Biochemist: The target is a cupin domain-containing protein from Paraburkholderia.

Target sequence: MSEPPVEKAPTYRAFTSCDIVAAHALSLAAGWPHGGQGTDGTIVPIDSAPQLEPSGAPLAELLLTPTPHCRNQTDHRSLDGKFTCGTWDSTPYHRLAMSYSHYELMHLLEGSVTFVDETGRPATFSRGDIFLVEQGARCSWESREHVAKVLPFIVWHKAVDRPLITPAG

Starting minibinder: ETTLEDLKKFAKKNPKREKMYKKFEKQLKKMKKNGASLDELADFILAFMQQMYAFVKKQVAKGELEKEDEDEMWNILTSYLWN

The predicted pose of the binder on its target:
């Protein structure tokens, strides 16, 4: 006996459109409420007891210390991939400054981290702190103990003007 | 392992992904030789990961790849963004 699957998807977009399609087409014709409402939004809880999975460490070129062991769980990703949130943790590491291509709001759950920006002034945050790294900020990361954070939000990647790799045939 | 190493392993599992990755790798090496900054390299890597994710999503929708492949690539992209 199988348990019915747990549906997480917004019900507005839940229909399997084979495009032919069905109740979708008839629903649109019925004209019920402003079709321009949001991007299929709903209320998404952040898992308070996440099942973190191994994930990749920073680029080797950025690391000043041995490669850390990072983990994460994504609780939400937008359809276009421009917004995501979830929980992340890592063993200690120190990486060179890089420019953030996105906004990242951080809520530290464990440990502490020191950022150094272009002014050379360190900023250290610890458990319980909430802070924002703005898109375009250039800063390093140094953690000397296990660090865990909730990342409730990543906004708008900077547009890349160079051509993307075109798939061969 | 780093995110880039994870991406390489992911790409090697499928001929189309590997073909895309080889072109990306060639361009990345060229950028490094030409003195691209770490920021430029990171932006290019991000753009490619987004392209790979979009490709994998399309292949899964067509039944040519598994949902697990999409989830794996999402984890690689997310890892890159969050660290």
């Amino acid at each position: 006996m199988s348990e019915p699957p747990v549906e997480k998807a917004p019900t507005y977009r839940a229909f399997t459109s084979c495009d032919i399609v069905a109740a979708h087409a008839l629903s649109l014709a019925a004209g019920w409420p402003h079709g321009g409402q949001g991007t299929d939004g709903t209320i998404v809880p952040i898992d308070s007891a996440p099942q973190l999975e191994p994930s990749g460490a920073p680029l080797a070129e950025l690391l000043l210390t041995p490669t850390p062991h990072c983990r994460n769980q994504t609780d939400h990703r937008s359809l276009d991939g421009k917004f995501t949130c979830g929980t992340w943790d890592s063993t200690p590491y120190h990486r060179l400054a890089m420019s953030y291509s996105h906004y990242e709001l951080m809520h530290l759950l464990e440990g502490s981290v020191t950022f150094v920006d272009e002014t050379g002034r360190p900023a250290t945050f610890s458990r319980g702190d909430i802070f924002l790294v703005e898109q375009g900020a250039r800063c390093s990361w140094e953690s000397r103990e296990h660090v865990a954070k909730v990342l409730p939000f990543i906004v708008w990647h900077k547009a890349v003007d160079r051509p993307l790799i075109t798939p061969a045939g | 392992e780093t995110t880039l190493e994870d991406l390489k392993k992911f790409a090697k599992k499928n001929p189309k992904r590997e073909k895309m990755y080889k072109k990306f790798e060639k361009q990345l090496k060229k950028m490094k030789k030409n003195g691209a900054s770490l920021d430029e390299l990171a932006d290019f890597i991000l753009a490619f990961m987004q392209q790979m994710y979009a490709f994998v999503k399309k292949q899964v929708a067509k039944g040519e790849l598994e949902k697990e492949d999409e989830d794996e690539m999402w984890n690689i992209l997310t890892s890159y963004l969050w660290n």

Structural biologist: Every structure and effect here is a computed prediction, with no experimental confirmation.

Biochemist: If T3L+K19V+F24Y were the only difference from the starting binder, our baseline, would predicted binding stay the same?

Structural biologist: No, it would decrease. In the baseline, T3 lies against target G56 and shares a backbone hydrogen bond with A57, K19 rests on target A168, and F24 grazes target I165. The variant cannot be placed reliably, so I can't single out a substitution.

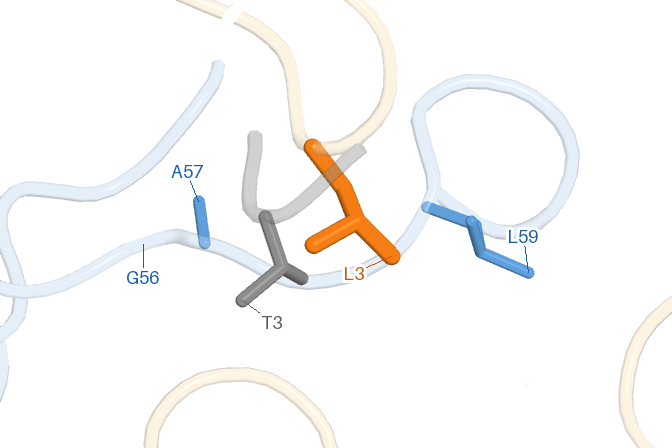
T3L beside target G56, A57 and L59, with the old side chain gray, the new one orange and target residues blue. These views use one predicted model apiece and draw its polar contacts as dashes; the description keeps to bonds found in a majority of the models.

Biochemist: Can I order T2Q+D39E+E70R without worrying about losing binding?

Structural biologist: No, predicted binding drops sharply, and the binding position becomes uncertain. Binder T2 only brushes the target, but D39 hydrogen-bonds to target S99 and forms a salt bridge with R138, while E70 pairs with target R77. Arginine at 70 could turn attraction into repulsion, and glutamate at 39 may be too long.

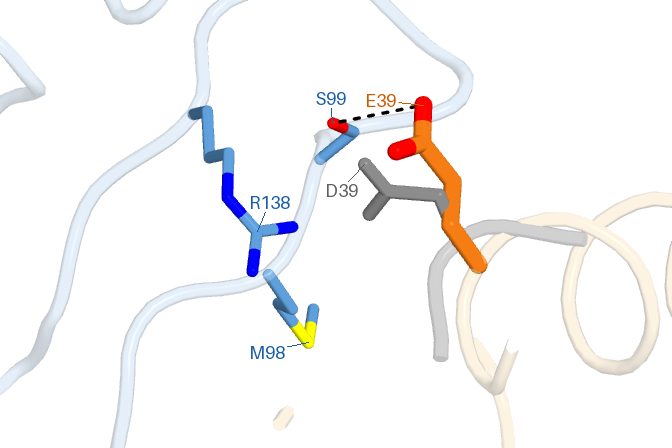
D39E with target M98, S99 and R138.

Biochemist: Explain briefly how K32R+D43H+D71N changes binding.

Structural biologist: It leaves predicted binding about as is, so the baseline stands. Binder R32 preserves the salt bridge to target E61, and H43 gains only glancing contact with target S99 and S101. N71 trades a salt bridge to target R77 for a hydrogen bond, suggesting a neutral polar group suffices there. Binder L81 loses its backbone bond to target H102.

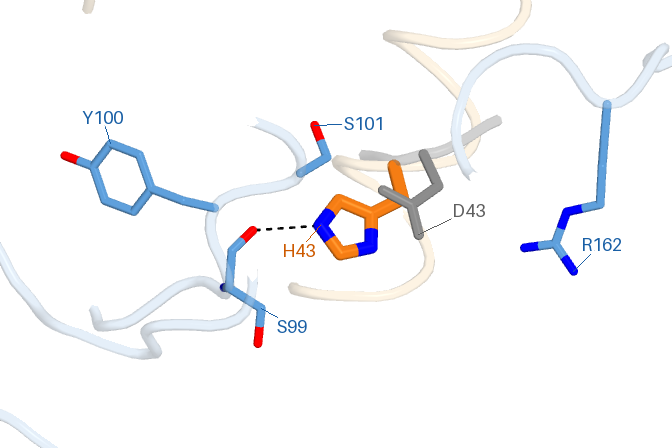
D43H with target S99, Y100, S101 and R162.

Biochemist: With E64K+W74H+N83Q, would predicted binding stay the same?

Structural biologist: Yes, roughly, and we keep the baseline. Binder position 64 makes no lasting contact either way. Like the tryptophan, H74 lies against target R77 and T84, and it adds hydrogen bonds to both. Q83 retains target P58 and R95 but loses G56, A57, W88 and Y93. New binder packing on target F153 and L164 may compensate.

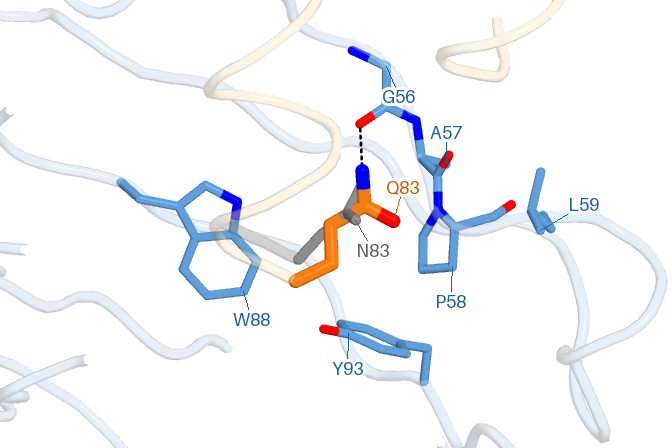
N83Q with target G56, A57, P58, L59, W88 and Y93.

Biochemist: Could I order T2S+T78E+S79T without risking binding?

Structural biologist: No, binding is expected to fall steeply. Binder T2 and T78 touch the target lightly, and S79 hydrogen-bonds to target N72. A charge at 78 or a branch at 79 might fit poorly against the target's strands, but no dependable complex emerges to check that.

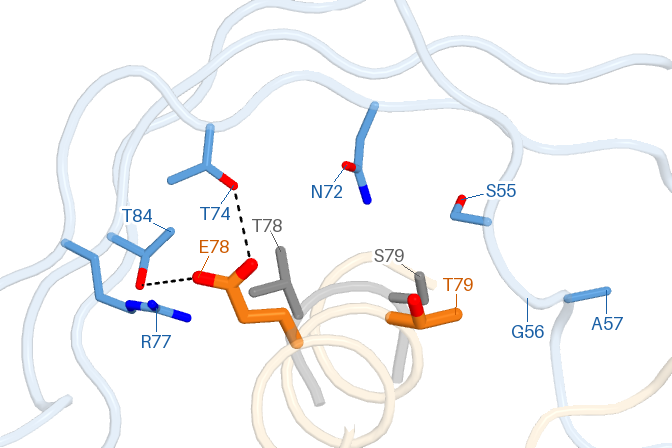
S79T and T78E with target S55, G56, A57, N72, T74, R77 and T84.

Biochemist: What does T3I+I45T+Q51H do?

Structural biologist: It erodes predicted binding and leaves the placement unresolved. Binder T3 loses its hydroxyl beside target G56, I45 becomes more polar against the greasy target L59, and histidine replaces Q51, which packs on target I165 and hydrogen-bonds to its backbone. Any of these could contribute.

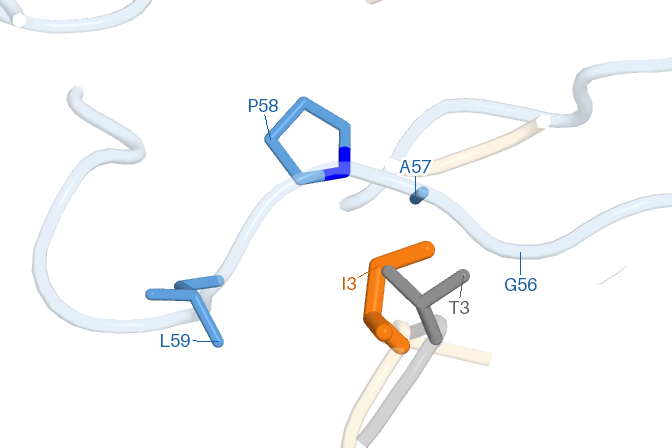
T3I with target G56, A57, P58 and L59.

Biochemist: If I change only L41I+Y80H, does predicted binding stay put?

Structural biologist: No, it increases, and this variant becomes the baseline. Binder position 41 has no persistent target contact before or after, and H80 rests on target L59 as the tyrosine does. Binder L81 and N83 actually lose packing on target I154 and W88, respectively. The contacts don't explain the gain.

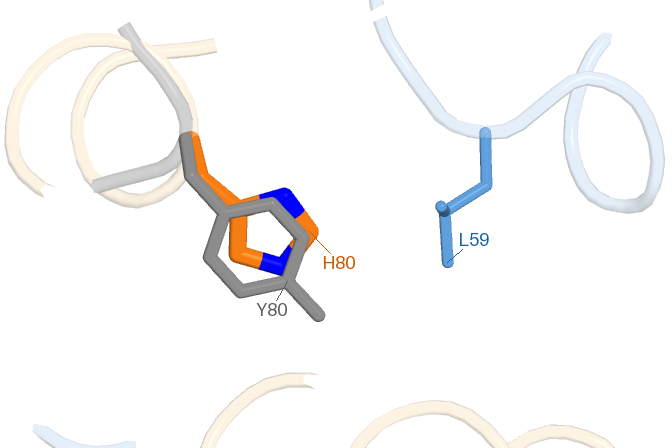
Y80H with target L59.

Biochemist: Is M20T+D39W+L77M safe to order?

Structural biologist: No, predicted binding drops. Binder T20 gains contact with target P167 and A168, but W39, though it lies against target A97 and R138, gives up aspartate's salt bridge to R138 and hydrogen bond to S99. Binder M77 also loses leucine's contact with target W156. Those losses plausibly outweigh the gains.

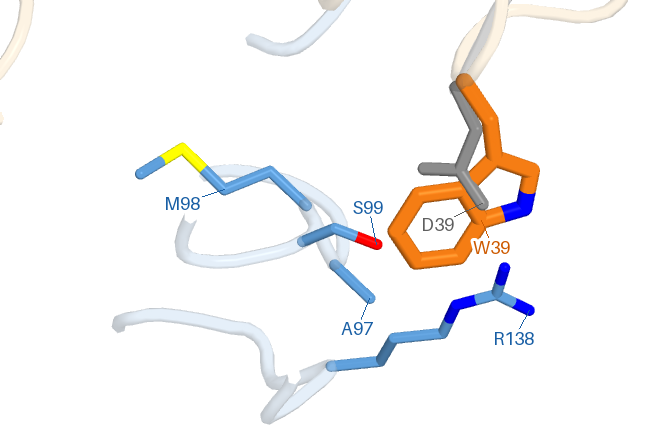
D39W with target A97, M98, S99 and R138.

Biochemist: Sum up the effect of T3L+I45V+L81M.

Structural biologist: It erodes predicted binding severely, with no trustworthy placement. The substitutions affect binder T3 against target G56, I45 against L59, and L81 against H102 and W156. Every variant with a larger hydrophobic residue at 3 has fared poorly, hinting at limited room, though always alongside other changes.

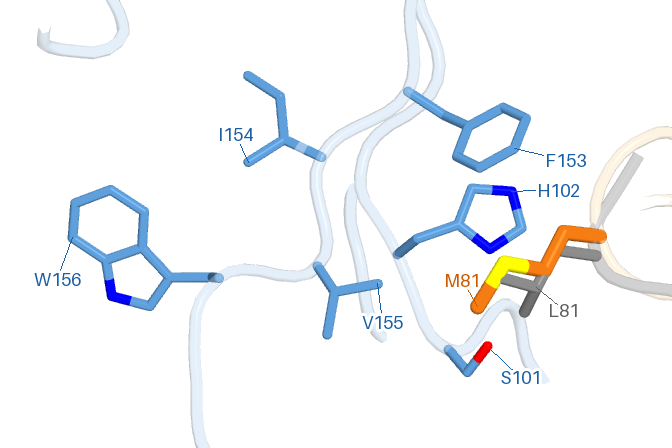
L81M with target S101, H102, F153, I154, V155 and W156.

Biochemist: Would D6T+F44L+I45V leave predicted binding unchanged?

Structural biologist: Yes, more or less, so the baseline stays. Binder T6 loses a faint contact with target S55 and G56, and L44 no longer reaches target L164, while binder K32 and L38 gain packing on target E61 and L96. V45 still covers target L59, so valine alone is unlikely to explain the previous drop.

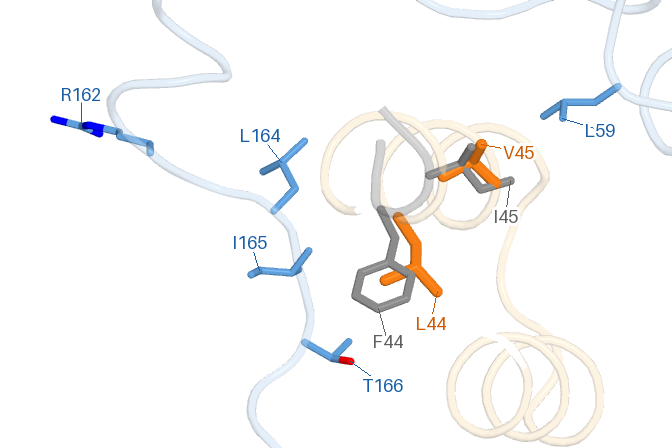
F44L and I45V with target L59, R162, L164, I165 and T166.

Biochemist: Can I order K23W+S79Q+L81F and expect to keep binding?

Structural biologist: No, predicted binding falls a long way. In the baseline, K23 lies on target I165, S79 hydrogen-bonds to N72, and L81 sits against H102 and W156. All the replacements are bulkier, so crowding is possible, but the modelled complex is too uncertain to locate it.

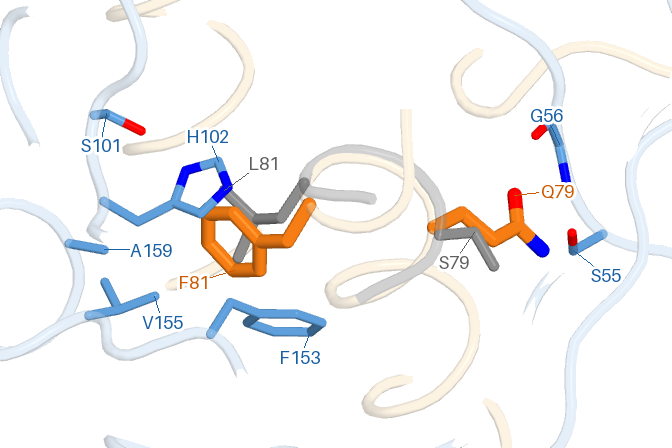
L81F and S79Q with target S55, G56, S101, H102, F153, V155 and A159.

Biochemist: Briefly, how does E1M+D6S+L77M change binding?

Structural biologist: It weakens predicted binding greatly. Binder M1 loses the backbone hydrogen bond to target A57, and S6 makes no lasting contact. Binder T3 slips off target G56, and D39 loses its bond to the S99 backbone. M77 again fails to reach target W156, which suggests leucine's branched shape suits that spot better.

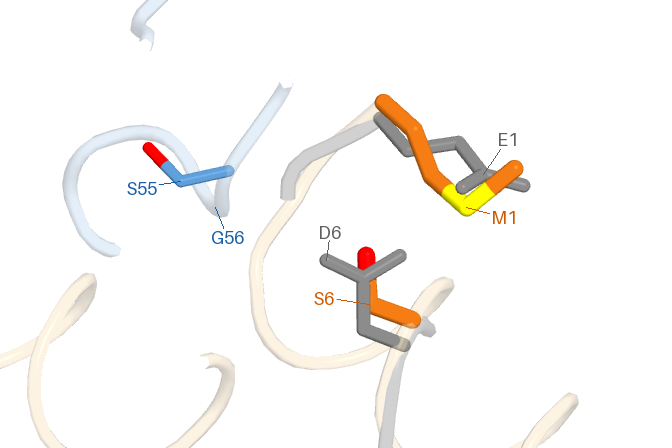
E1M and D6S with target S55 and G56.

Biochemist: With just T3S+A47G+L81Q, would predicted binding remain the same?

Structural biologist: No, it would decrease. Binder S3 keeps threonine's contacts with target G56 and A57. G47 loses a light touch on target L164, and glycine can destabilize a helix. Q81 merely skims the patch where leucine packs on target H102 and W156, so a polar side chain probably suits those rings poorly.

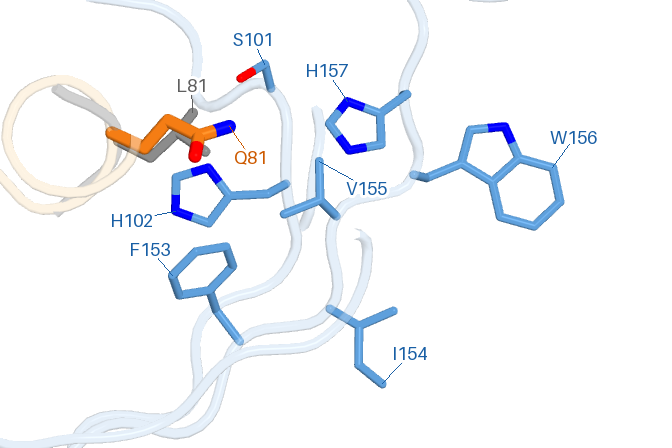
L81Q with target S101, H102, F153, I154, V155, W156 and H157.

Biochemist: Could I order D6F+L81F without losing binding?

Structural biologist: Yes, predicted binding holds about steady, and the baseline is retained. Binder F6 spreads over target P54, S55 and G56. F81 packs on target H102 and bonds to it through the backbone, but loses W156. Binder S79 and H80 let go of target N72 and L59. Phenylalanine at 81 is tolerated here, casting more suspicion on K23W or S79Q earlier.

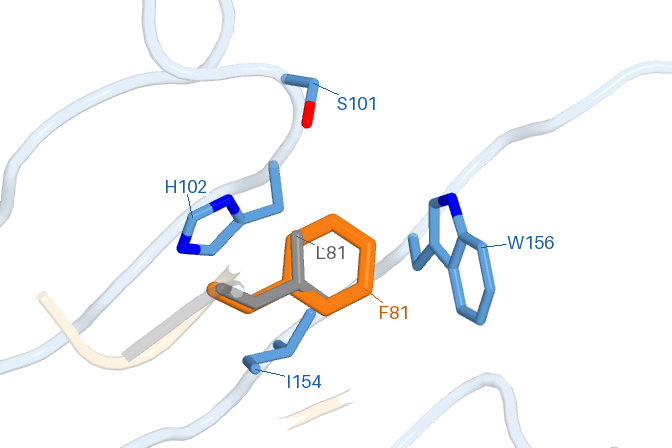
L81F with target S101, H102, I154 and W156.

Biochemist: Give me the short version of T3S+D6L+A42H.

Structural biologist: It boosts predicted binding and becomes the baseline. Binder S3 preserves the contacts with target G56 and A57, and L6 settles on target S55, which aspartate only grazes. H42 reaches target L59 and M98, where alanine just brushes L59. Binder Y53 gains a hydrogen bond to target R77, while S79 loses its bond to N72. Fuller packing at 6 and 42 may explain the gain, though neither is isolated.

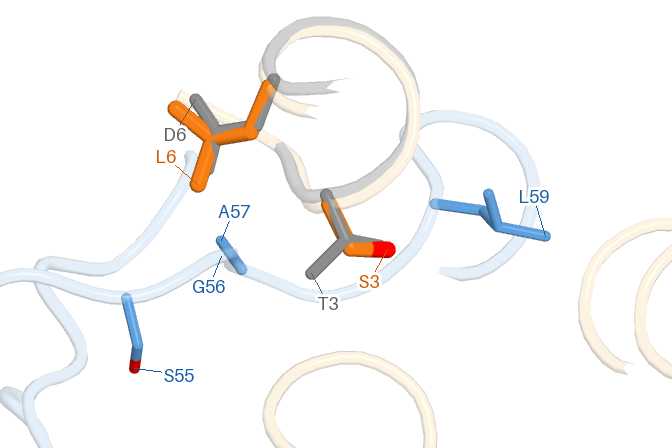
T3S and D6L with target S55, G56, A57 and L59.

Biochemist: If K29N+Q50M+W74Y were the only difference, would predicted binding hold?

Structural biologist: Yes, it would be about the same, so we don't carry it forward. Binder position 29 stays clear of the target, and M50 turns light contact into packing on target V155 and V160. Binder Y74 keeps target R77 and T84, with its hydrogen bond moving from target T74 to T84. Binder D43 and L46 also meet target H157, so added contacts need not mean a gain.

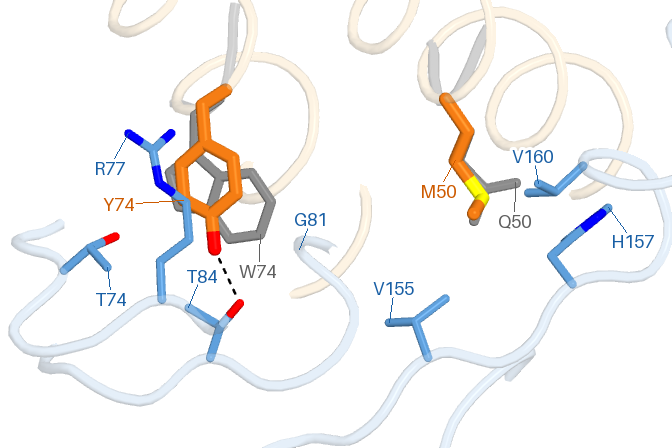
W74Y and Q50M with target T74, R77, G81, T84, V155, H157 and V160.

Biochemist: Can I order K23Q+I45V+T78I without worrying about binding?

Structural biologist: Yes, binding is predicted to improve, making this the baseline. Binder Q23 lies on target I165, which lysine no longer contacts reliably. V45 keeps target L59, and binder L38 gains target L96. I78 exchanges a hydrogen bond to target N72 for packing on T84. Added nonpolar contact may be responsible, but the credit belongs to the combination.

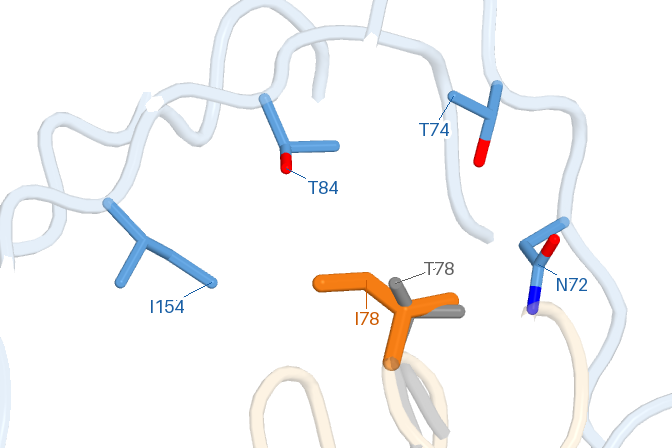
T78I with target N72, T74, T84 and I154.

Biochemist: Which design is best overall?

Structural biologist: That one, carrying T3S+D6L+K23Q+L41I+A42H+I45V+T78I+Y80H. Its predicted binding is far better than the start's, and its interface is modelled with confidence.

Final sequence: ETSLELLKKFAKKNPKREKMYKQFEKQLKKMKKNGASLDEIHDFVLAFMQQMYAFVKKQVAKGELEKEDEDEMWNILISHLWN

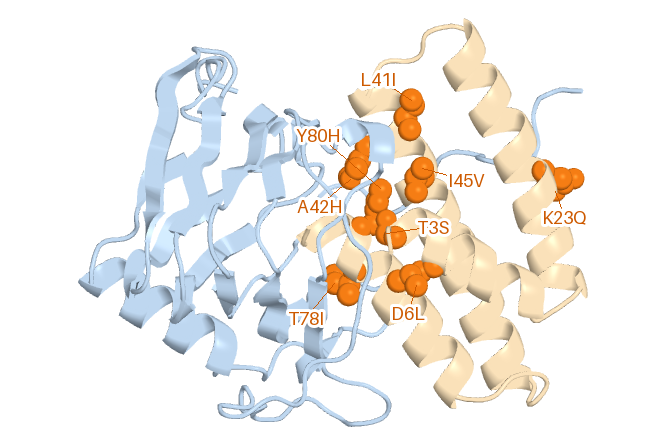
The final complex, with the target pale blue, the binder pale orange and side chains that differ from the start as orange spheres.

Biochemist: What does this target want from a binder?

Structural biologist: The predictions favor gripping the target's S55 to L59 loop with both ends of the binder. Residues 1 and 3 hydrogen-bond to the A57 backbone, with a small serine or threonine at 3, and N83 bonds to G56 and A57. Binder L6 covers target S55, while L4, H42, V45 and H80 surround target L59.

Binder W82, never varied, lies across the target's strands at N72 and T84 to W88. Nearby, the predictions favor isoleucine at binder 78, an aromatic ring with a polar group at 74, and leucine or phenylalanine at 81 against target H102. Binder Q23, F24, F44, F48 and Q51 wrap target I165. Charges are complementary: binder D39 meets target R138, K32 meets E61, and E70 and D71 meet R77, although asparagine seems adequate at 71.

The predictions argue against bulky hydrophobic residues at binder 3, replacing D39, a positive charge at 70, methionine at 77, glutamate at 78, enlarging S79 and glutamine at 81. Each appears only in combination with other substitutions, so these cautions remain inferences.